# Editing an antibody against a CHC2 zinc finger protein

The target is a zinc finger CHC2-type domain-containing protein from Mucilaginibacter.

Target sequence: MSASHSLSPVQADLVRIVSKYVLLEESRRNLKGRCPFHKDQATSLMVSPEKNIFQCFGCGKGGGPVEFVMAIEHKTREEAIQMIAASHA

Starting antibody Fv, with heavy (HC) and light (LC) chains each numbered sequentially: VH: QVQLVQSGAEVKKPGASVKVSCKASGYTFDFGFIHWVRQAPGQGLEWMGWISAFFGKTNYAQKVQGRVTMTADTSTSTAYMDLRSLRSDDTAVYYCARLDDINLIDVWGQGTTVTVSS VL: DIVMTQTPLSLSVTPGQPASISCKSSQSLLDSVGRTLLYWYLQKPGQPPQLLIYEASNRASGVPDRFSGSGSGTDFTLKISRVEAEDVGIYYCMQNLENRPTFGQGTKVEIK

This is the structural model for those sequences.
């Protein structure tokens, strides 16, 4: 059962979550880095802090905080939600 | 259920343009890519390009580079493909298809027939 | 772009008999993390394509076990162990190594 805080797991700070796995650098209004979901030879991963979404232009992976944690930790949606909630507590 | 619904058939003359729409429902449109694939009568499938729904980034096949513009409107969950300077060999069924969250091109629109004839 | 070559381009098969379709790519479809980015689609008459096999050998949800995919590197095969009437249509292999997919020419499978 998730905490009763004002923020849900889908509203969790994606930049903070992604930064645990990927070195991000500024790119205008967004952040970019090497995609962790394939062997990226470029900086194909884009993260929007404003909309709290990511997308890789090299492999096509994309989503929000829950989707990122599901992919990077190989977890179910429920498990990813719990991991996000625990890390924000 | 995930669904892509395309605009209706078009008949055009050489030199004109066509804009096909693809309205998505049943998933988070902003997260994904929309691919466009066409099929000339009696021919195989030909990839035309993709658009990143939220970021607006596009990638086009060489054959249509310079004549195609793909756009997306996240407020209506709709992707568009605009093909200009039409020729008779652009006569085809045009499909949109989504790239899902496990990187599969799995859901396709019903197709839009575009006929280019004098 | 990666060229995909299918053989044969047409098959006429007696119901209940096996069918085999070959697909060759102009370069390896093995990505840097060990996935083989080769896909098979069936386009039934009057319908859009539908996914059958992903990553060379995995059946998509709802696909009967008479369909199997195999191969690696540049050489791939789709097999139908016993062709049924509902299997009629055009089969395409597709690669998506760098999010720039290309398709084979298609193999038309007919009964009789």
């Amino acid at each position: 059962m998730s905490a009763s805080h004002s923020l849900s797991p889908v509203q969790a700070d994606l930049v903070r979550i992604v930064s645990k796995y990927v070195l991000l650098e500024e790119s205008r209004r967004n952040l970019k880095g090497r995609c962790p979901f394939h062997k990226d030879q470029a900086t194909s991963l884009m993260v929007s802090p404003e909309k709290n979404i990511f997308q890789c232009f090299g492999c096509g992976k994309g989503g929000g905080p829950v989707e990122f944690v599901m992919a990077i930790e190989h977890k179910t949606r429920e498990e990813a939600i719990q991991m996000i909630a625990a890390s924000h507590a | 259920q995930v669904q892509l619904v395309q605009s209706g058939a078009e008949v055009k003359k050489p030199g004109a343009s066509v804009k096909v729409s693809c309205k998505a429902s049943g998933y988070t449109f902003d997260f994904g890519f929309i691919h466009w694939v066409r099929q000339a009568p009696g021919q195989g499938l030909e990839w035309m390009g993709w658009i990143s729904a939220f970021f607006g980034k596009t990638n086009y096949a060489q054959k249509v580079q310079g004549r195609v513009t793909m756009t997306a409107d996240t407020s209506t969950s709709t992707a568009y493909m605009d093909l200009r300077s039409l020729r008779s060999d652009d006569t085809a069924v045009y499909y949109c298809a989504r790239l899902d969250d496990i990187n599969l091109i799995d859901v396709w629109g019903q197709g839009t027939t575009v006929t280019v004839s004098s | 772009d990666i060229v995909m070559t299918q053989t044969p381009l047409s098959l006429s098969v007696t119901p209940g008999q096996p069918a085999s379709i070959s697909c060759k790519s102009s370069q390896s479809l093995l990505d840097s993390v060990g996935r083989t980015l080769l896909y098979w689609y069936l386009q039934k008459p009057g319908q859009p394509p539908q996914l059958l096999i992903y990553e060379a050998s995995n059946r998509a949800s709802g696909v009967p076990d008479r369909f199997s995919g195999s191969g690696s590197g540049t050489d791939f095969t789709l097999k139908i162990s016993r062709v049924e009437a509902e299997d009629v249509g055009i089969y395409y292999c597709m690669q998506n190594l760098e999010n720039r997919p290309t398709f084979g020419q298609g193999t038309k499978v007919e009964i009789k």

Every structure and effect on binding here is computed rather than measured, and reflects how a structure prediction model judges the interface.

## 1. What do HC Phe55Ser and LC Ser32Asp do?

HC Phe55 lies across target Asn30, Met46, Ser48, Ile53, Gln55 and Phe57, while LC Ser32 hydrogen-bonds to the backbone of target Lys39. Predicted affinity decreases sharply, and the starting design remains the running best. The model cannot place the variant reliably, but removing such a well-connected ring is a likely cause.

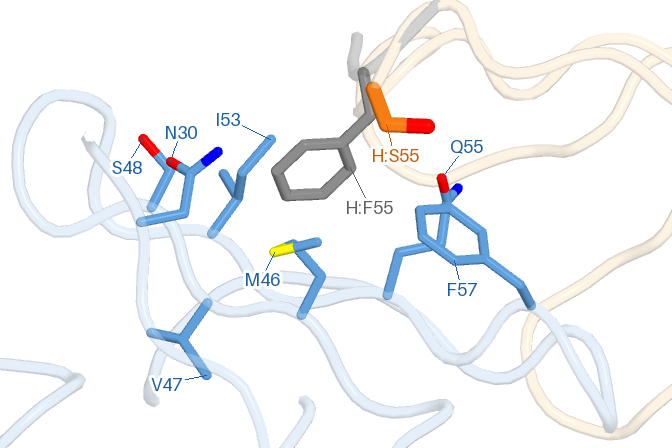
HC Phe55Ser, overlaid on the earlier pose near target Met46, Ile53 and Phe57, with the old side chain gray, the new one orange and target residues blue. Only one of the repeated predictions is pictured each time, with dashes for its possible hydrogen bonds; the text follows the consensus of the predictions, so the two can differ.

## 2. How do HC Thr58Ser, Asp101Thr and Asn103Thr fare?

HC Thr58 has no lasting target contact, HC Asp101 grazes target Lys61, and HC Asn103 hydrogen-bonds to the backbone of target Cys59 and Lys61. The trio comes out far ahead in the prediction and becomes the running best.

HC Thr103 now rests on target Glu67, and the unchanged HC Ile102 settles against target Lys61, Glu67 and Met70, though HC Leu99 leaves target Gly60. The loop, CDR-H3, seems to gain a better seat on the target's helix.

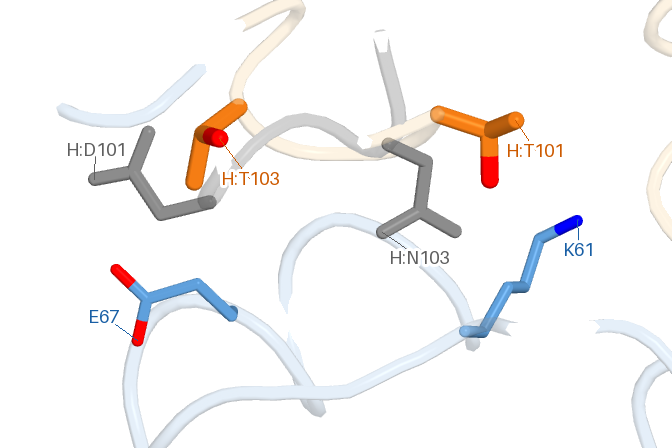
HC Asn103Thr and Asp101Thr near target Lys61 and Glu67, with the old binder overlaid on the new pose.

## 3. What follows from HC Phe55Thr and Thr101Glu?

HC Phe55 covers the target's strands around Met46 and Ile53, and HC Thr101 just reaches target Lys61. Predicted binding is much weaker, so both edits are dropped. HC Thr55 holds only target Phe57, while HC Glu101 forms a salt bridge with target Lys61. A new charge pair apparently cannot replace the ring's broad packing.

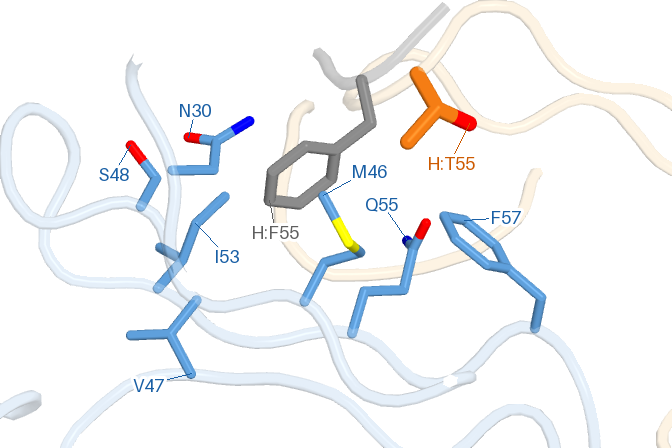
HC Phe55Thr beside target Met46, Ile53, Gln55 and Phe57.

## 4. What if HC Ser58Thr and Thr101Asp restore two starting residues?

HC Ser58 sits off the interface, and HC Thr101 only brushes target Lys61. The reversal is predicted to be severely damaging and is discarded. No dependable pose emerges to explain why. Still, this variant is the starting design plus HC Asn103Thr, so that edit alone cannot account for step 2.

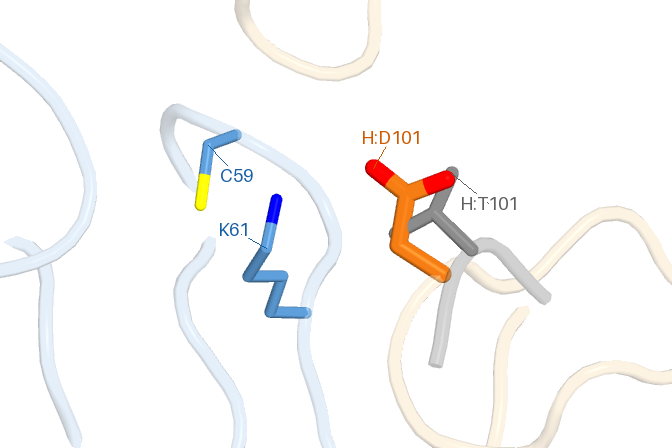
HC Thr101Asp, overlaid on the earlier pose near target Cys59 and Lys61.

## 5. Where do HC Asp100Pro and LC Ser32Gly lead?

HC Asp100 skims target Gly62, and LC Ser32 leans on target His38 while hydrogen-bonding to the target backbone there and at Phe37. The pair comes out behind in the prediction and is set aside. HC Pro100 makes no stable contact, and LC Gly32 retains only a backbone bond to target Phe37. Lost contacts or altered loop flexibility could be responsible.

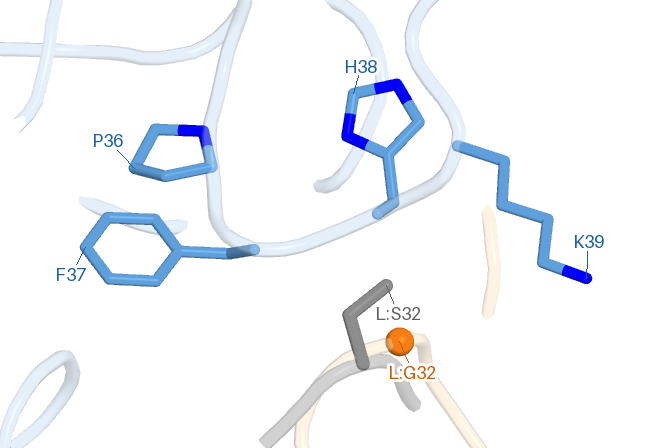
LC Ser32Gly beside target Phe37, His38 and Lys39.

## 6. What comes of HC Phe33Ser, Ser52Gly and Ile102Tyr?

HC Phe33 covers target Gln55, Phe57 and Gly60, and HC Ser52 hydrogen-bonds to that glutamine. HC Ile102 nestles among target Lys61, Glu67, Met70 and Ala71. Predicted affinity decreases steeply, and the running best stands.

The two smaller residues hardly reach target Gln55, HC Tyr102 keeps only target Met70, and HC Asp30 loses its salt bridge to target Lys51. Two patches probably loosen at once.

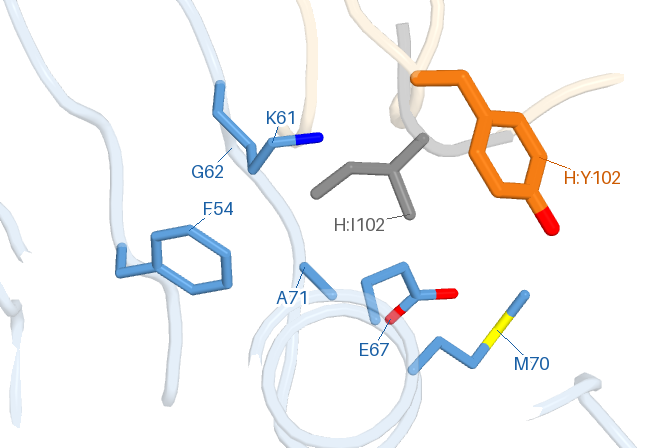
HC Ile102Tyr among target Lys61, Glu67, Met70 and Ala71.

## 7. How does HC Phe33Leu pair with LC Ser32Met?

This step replaces the ring on target Gln55, Phe57 and Gly60, and the serine bonded to target Phe37 and His38. It falls far behind in the prediction and is not kept. LC Met32 spreads over target Phe37 to Lys39, but HC Leu33 misses target Gly60. HC Phe31 and Ser52 also lose hydrogen bonds to target Gln55, which may contribute.

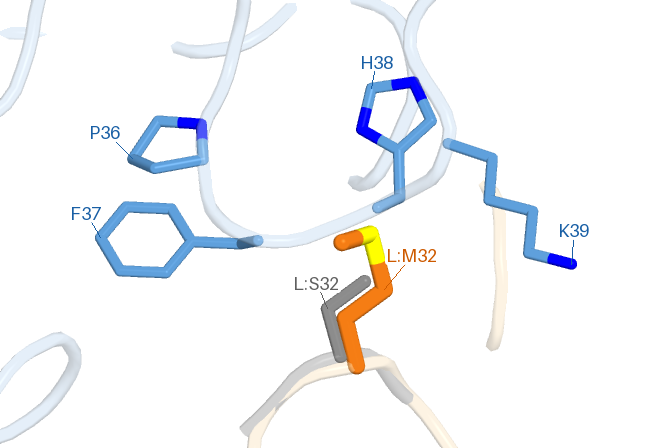
LC Ser32Met alongside target Phe37, His38 and Lys39.

## 8. What about HC Phe33Trp with LC Ser32Arg?

The same phenylalanine on target Gln55 and serine beside target His38 both grow larger. Predicted binding is weaker, so neither edit stays. HC Trp33 adds contact with target Cys56 and a hydrogen bond to the backbone of target Gly60. LC Arg32 lies against target Phe37 and His38 but bonds only to the latter. These contacts do not readily explain the decline.

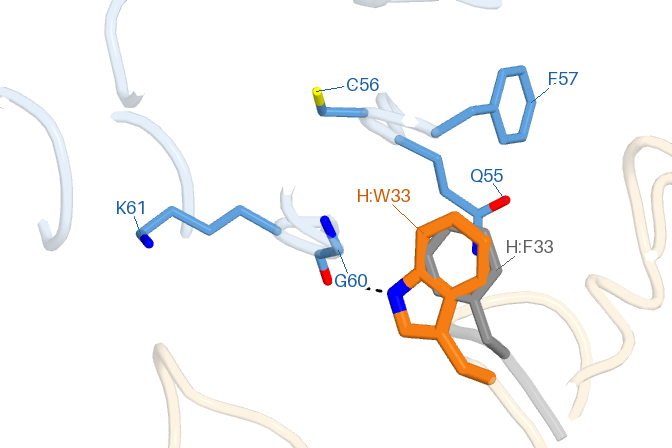
HC Phe33Trp beside target Gln55, Cys56, Phe57 and Gly60.

## 9. What happens with HC Phe33Arg and LC Asp31Ile?

HC Phe33 sits on target Gln55, Phe57 and Gly60, and LC Asp31 forms a salt bridge with target Lys61. The combination is predicted to be highly damaging and is rejected. Its pose is uncertain, but putting a charge into a packing site while removing a charge pair is plausibly costly.

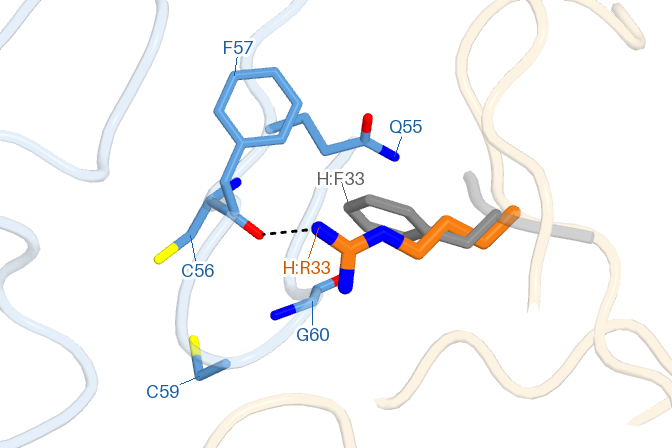
HC Phe33Arg near target Gln55, Phe57 and Gly60.

## 10. What do LC Glu98Thr and Asn99Ser change?

LC Glu98 lightly touches target Gly58 and Cys59, while LC Asn99 rests on target Cys59 and Gly60. Predicted affinity increases, and both edits join the running best.

LC Ser99 hydrogen-bonds to the backbone of target Phe57 and Gly58, while LC Thr98 stays peripheral. A short hydroxyl side chain may suit this loop well enough to offset hydrogen bonds lost elsewhere, to target Gln55 and Phe37.

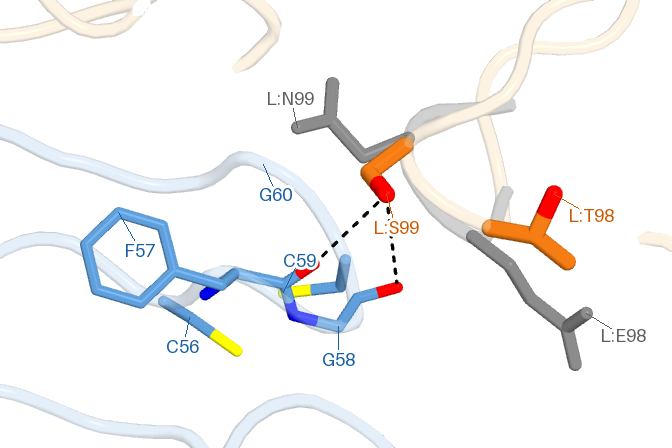
LC Asn99Ser and Glu98Thr beside target Phe57, Gly58 and Cys59.

## 11. How do HC Asp30Leu and Phe33Leu compare?

HC Asp30 pairs with target Lys51, and HC Phe33 still covers target Gln55, Phe57 and Gly60. The edits are predicted to be tolerated, with no real gain, and are not adopted. HC Leu30 merely grazes target Ile53, and HC Leu33 keeps only target Gln55. The salt bridge looks dispensable here.

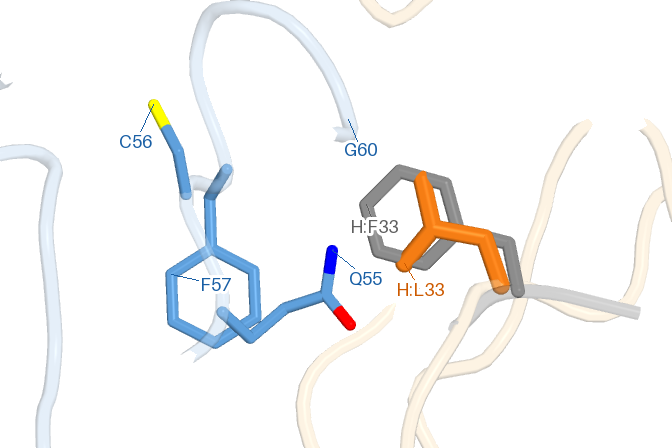
HC Phe33Leu near target Gln55, Phe57 and Gly60.

## 12. What is the effect of HC Phe31Leu and LC Arg35Tyr?

HC Phe31 lies on target Ile53, Gly62 and Gly63, and LC Arg35 hydrogen-bonds to target His74. Predicted binding is about level, leaving the running best in place. HC Leu31 retains target Ile53 and Gly63, while LC Tyr35 meets target Ala71 and His74 and bonds to the backbone of target Met70. Both sites may be flexible, or the effects may cancel.

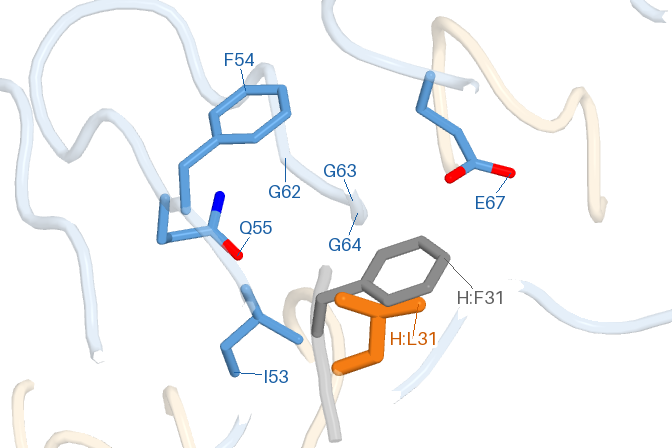
HC Phe31Leu beside target Ile53, Gly62 and Gly63.

## 13. How do HC Thr103Arg and LC Ser99Met play out?

HC Thr103 touches target Glu67, and LC Ser99 bonds to the backbone of target Phe57 and Gly58. Predicted affinity decreases greatly, and the pair is dropped. Both new side chains converge on target Cys59, the serine's bonds vanish, and LC Asp31 loses its salt bridge to target Lys61. The longer residues may crowd this loop, outweighing hydrogen bonds regained at target Gln55.

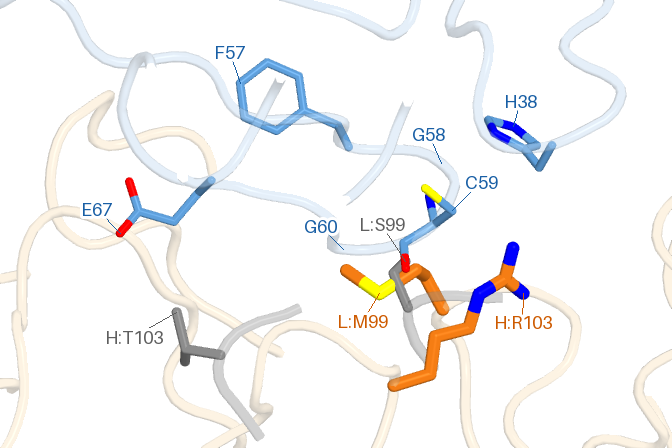
LC Ser99Met and HC Thr103Arg around target Gly58, Cys59 and Glu67.

## 14. What does HC Phe33Leu do alongside LC Pro101Leu?

HC Phe33 contacts target Gln55, Phe57 and Gly60, whereas LC Pro101 has no regular target partner. This step is predicted to be advantageous and becomes the running best.

HC Leu33 touches target Gln55 and Gly60, LC Leu101 stays off the target, and HC Thr103 and LC Ser99 lose some packing. The contacts do not explain the gain. Given steps 7 and 11, the value of HC Leu33 seems to depend on the residues around it.

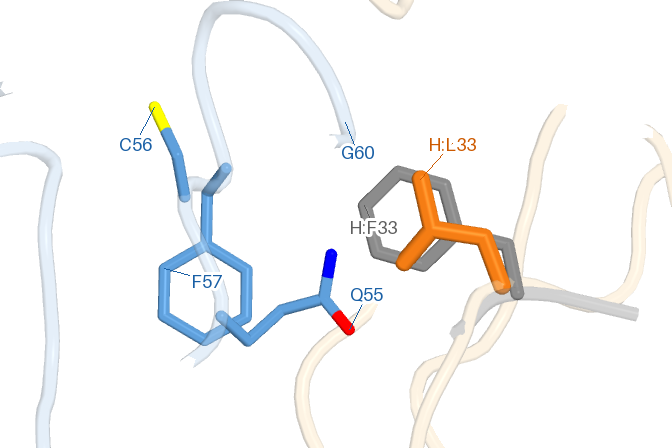
HC Phe33Leu with target Gln55, Cys56, Phe57 and Gly60.

## 15. What about HC Trp50Ser, HC Ser52Lys and LC Asn96Glu?

HC Trp50 presses on target Phe57, HC Ser52 skims target Gln55 and Phe57, and LC Asn96 brushes target Cys59. Predicted binding is far weaker, and none is retained. Without a trustworthy pose, the missing ring and the two new charges all remain suspects.

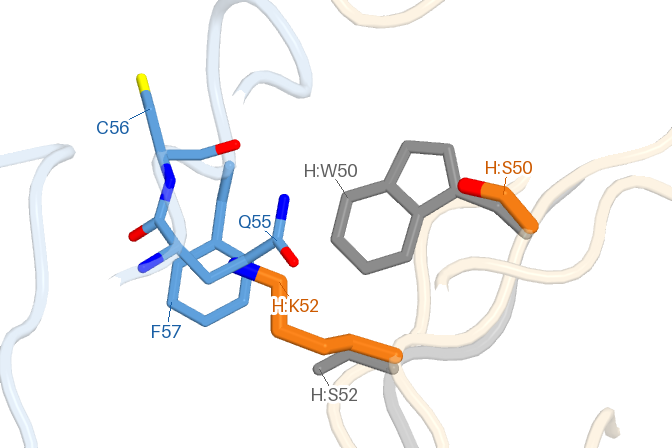
HC Ser52Lys and Trp50Ser, overlaid on the earlier pose near target Gln55 and Phe57.

## 16. Where do HC Asp100Asn and LC Ser32Arg leave the design?

HC Asp100 just reaches target Gly62, and LC Ser32 rests on target Phe37 and His38. The prediction is essentially unchanged, so the running best holds. HC Asn100 bonds to the backbone of target Gly62 and LC Arg32 extends to target Lys39, while HC Leu33 loses target Gly60. These exchanges may simply balance.

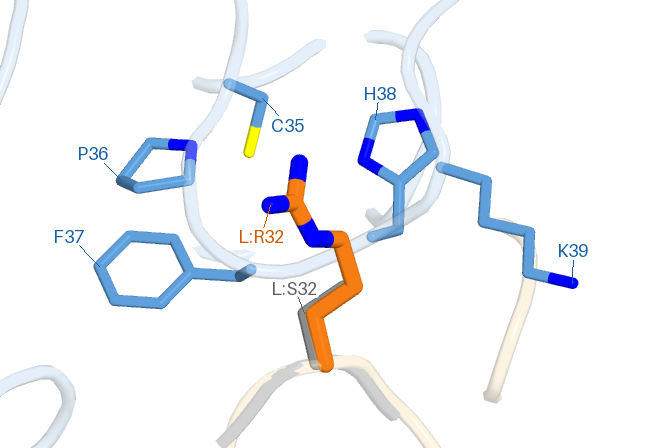
LC Ser32Arg beside target Phe37, His38 and Lys39.

## 17. What results from HC Trp50Ile, HC Ile102Lys and LC Ser99Lys?

HC Trp50 meets target Phe57, HC Ile102 fits among target Lys61, Glu67, Met70 and Ala71, and LC Ser99 bonds to target Phe57 and Gly58. The variant comes out far behind in the prediction and is discarded. The model finds no convincing pose, perhaps because three contact points change together, two of them to long, charged lysines.

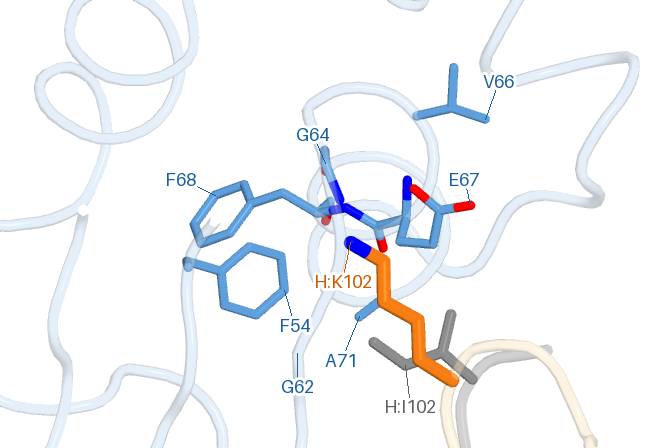
HC Ile102Lys, overlaid on the earlier pose near target Phe54, Glu67 and Ala71.

## What does this target want from a binder?

The best design comes from step 14, with predicted binding far stronger than at the start. It carries HC Phe33Leu, Thr58Ser, Asp101Thr and Asn103Thr, plus LC Glu98Thr, Asn99Ser and Pro101Leu.

Final sequence: VH: QVQLVQSGAEVKKPGASVKVSCKASGYTFDFGLIHWVRQAPGQGLEWMGWISAFFGKSNYAQKVQGRVTMTADTSTSTAYMDLRSLRSDDTAVYYCARLDTITLIDVWGQGTTVTVSS VL: DIVMTQTPLSLSVTPGQPASISCKSSQSLLDSVGRTLLYWYLQKPGQPPQLLIYEASNRASGVPDRFSGSGSGTDFTLKISRVEAEDVGIYYCMQNLTSRLTFGQGTKVEIK

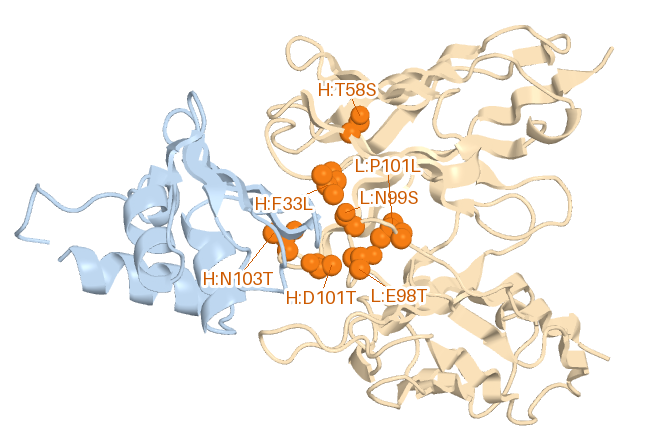
The final complex, with the target pale blue, the binder pale orange and side chains that differ from the start as orange spheres.

The predictions favor an aromatic cover for the target's strands and the adjoining Phe57: HC Phe31, Phe54 and Phe55 around target Ile53, and HC Trp50 on target Phe57. HC Gly32 adds a backbone hydrogen bond to target Gln55, where HC position 33 suits phenylalanine or, in some settings, leucine. On the target's helix, the preference is for hydrophobic HC Ile102 flanked by threonines.

In the light chain, the predictions favor short polar side chains, with LC Asp31 opposite target Lys61, LC Ser32 beside target Phe37, and LC Ser99 bonding to the backbone of target Phe57 and Gly58.

They disfavor designs that shrink HC Phe55 or Trp50, put charge at HC positions 33, 101 or 102, or lengthen LC Ser99, although each of these changes comes bundled with others. Extra contacts alone are a poor guide, since designs with a new salt bridge or a larger ring can still fall behind in predicted binding.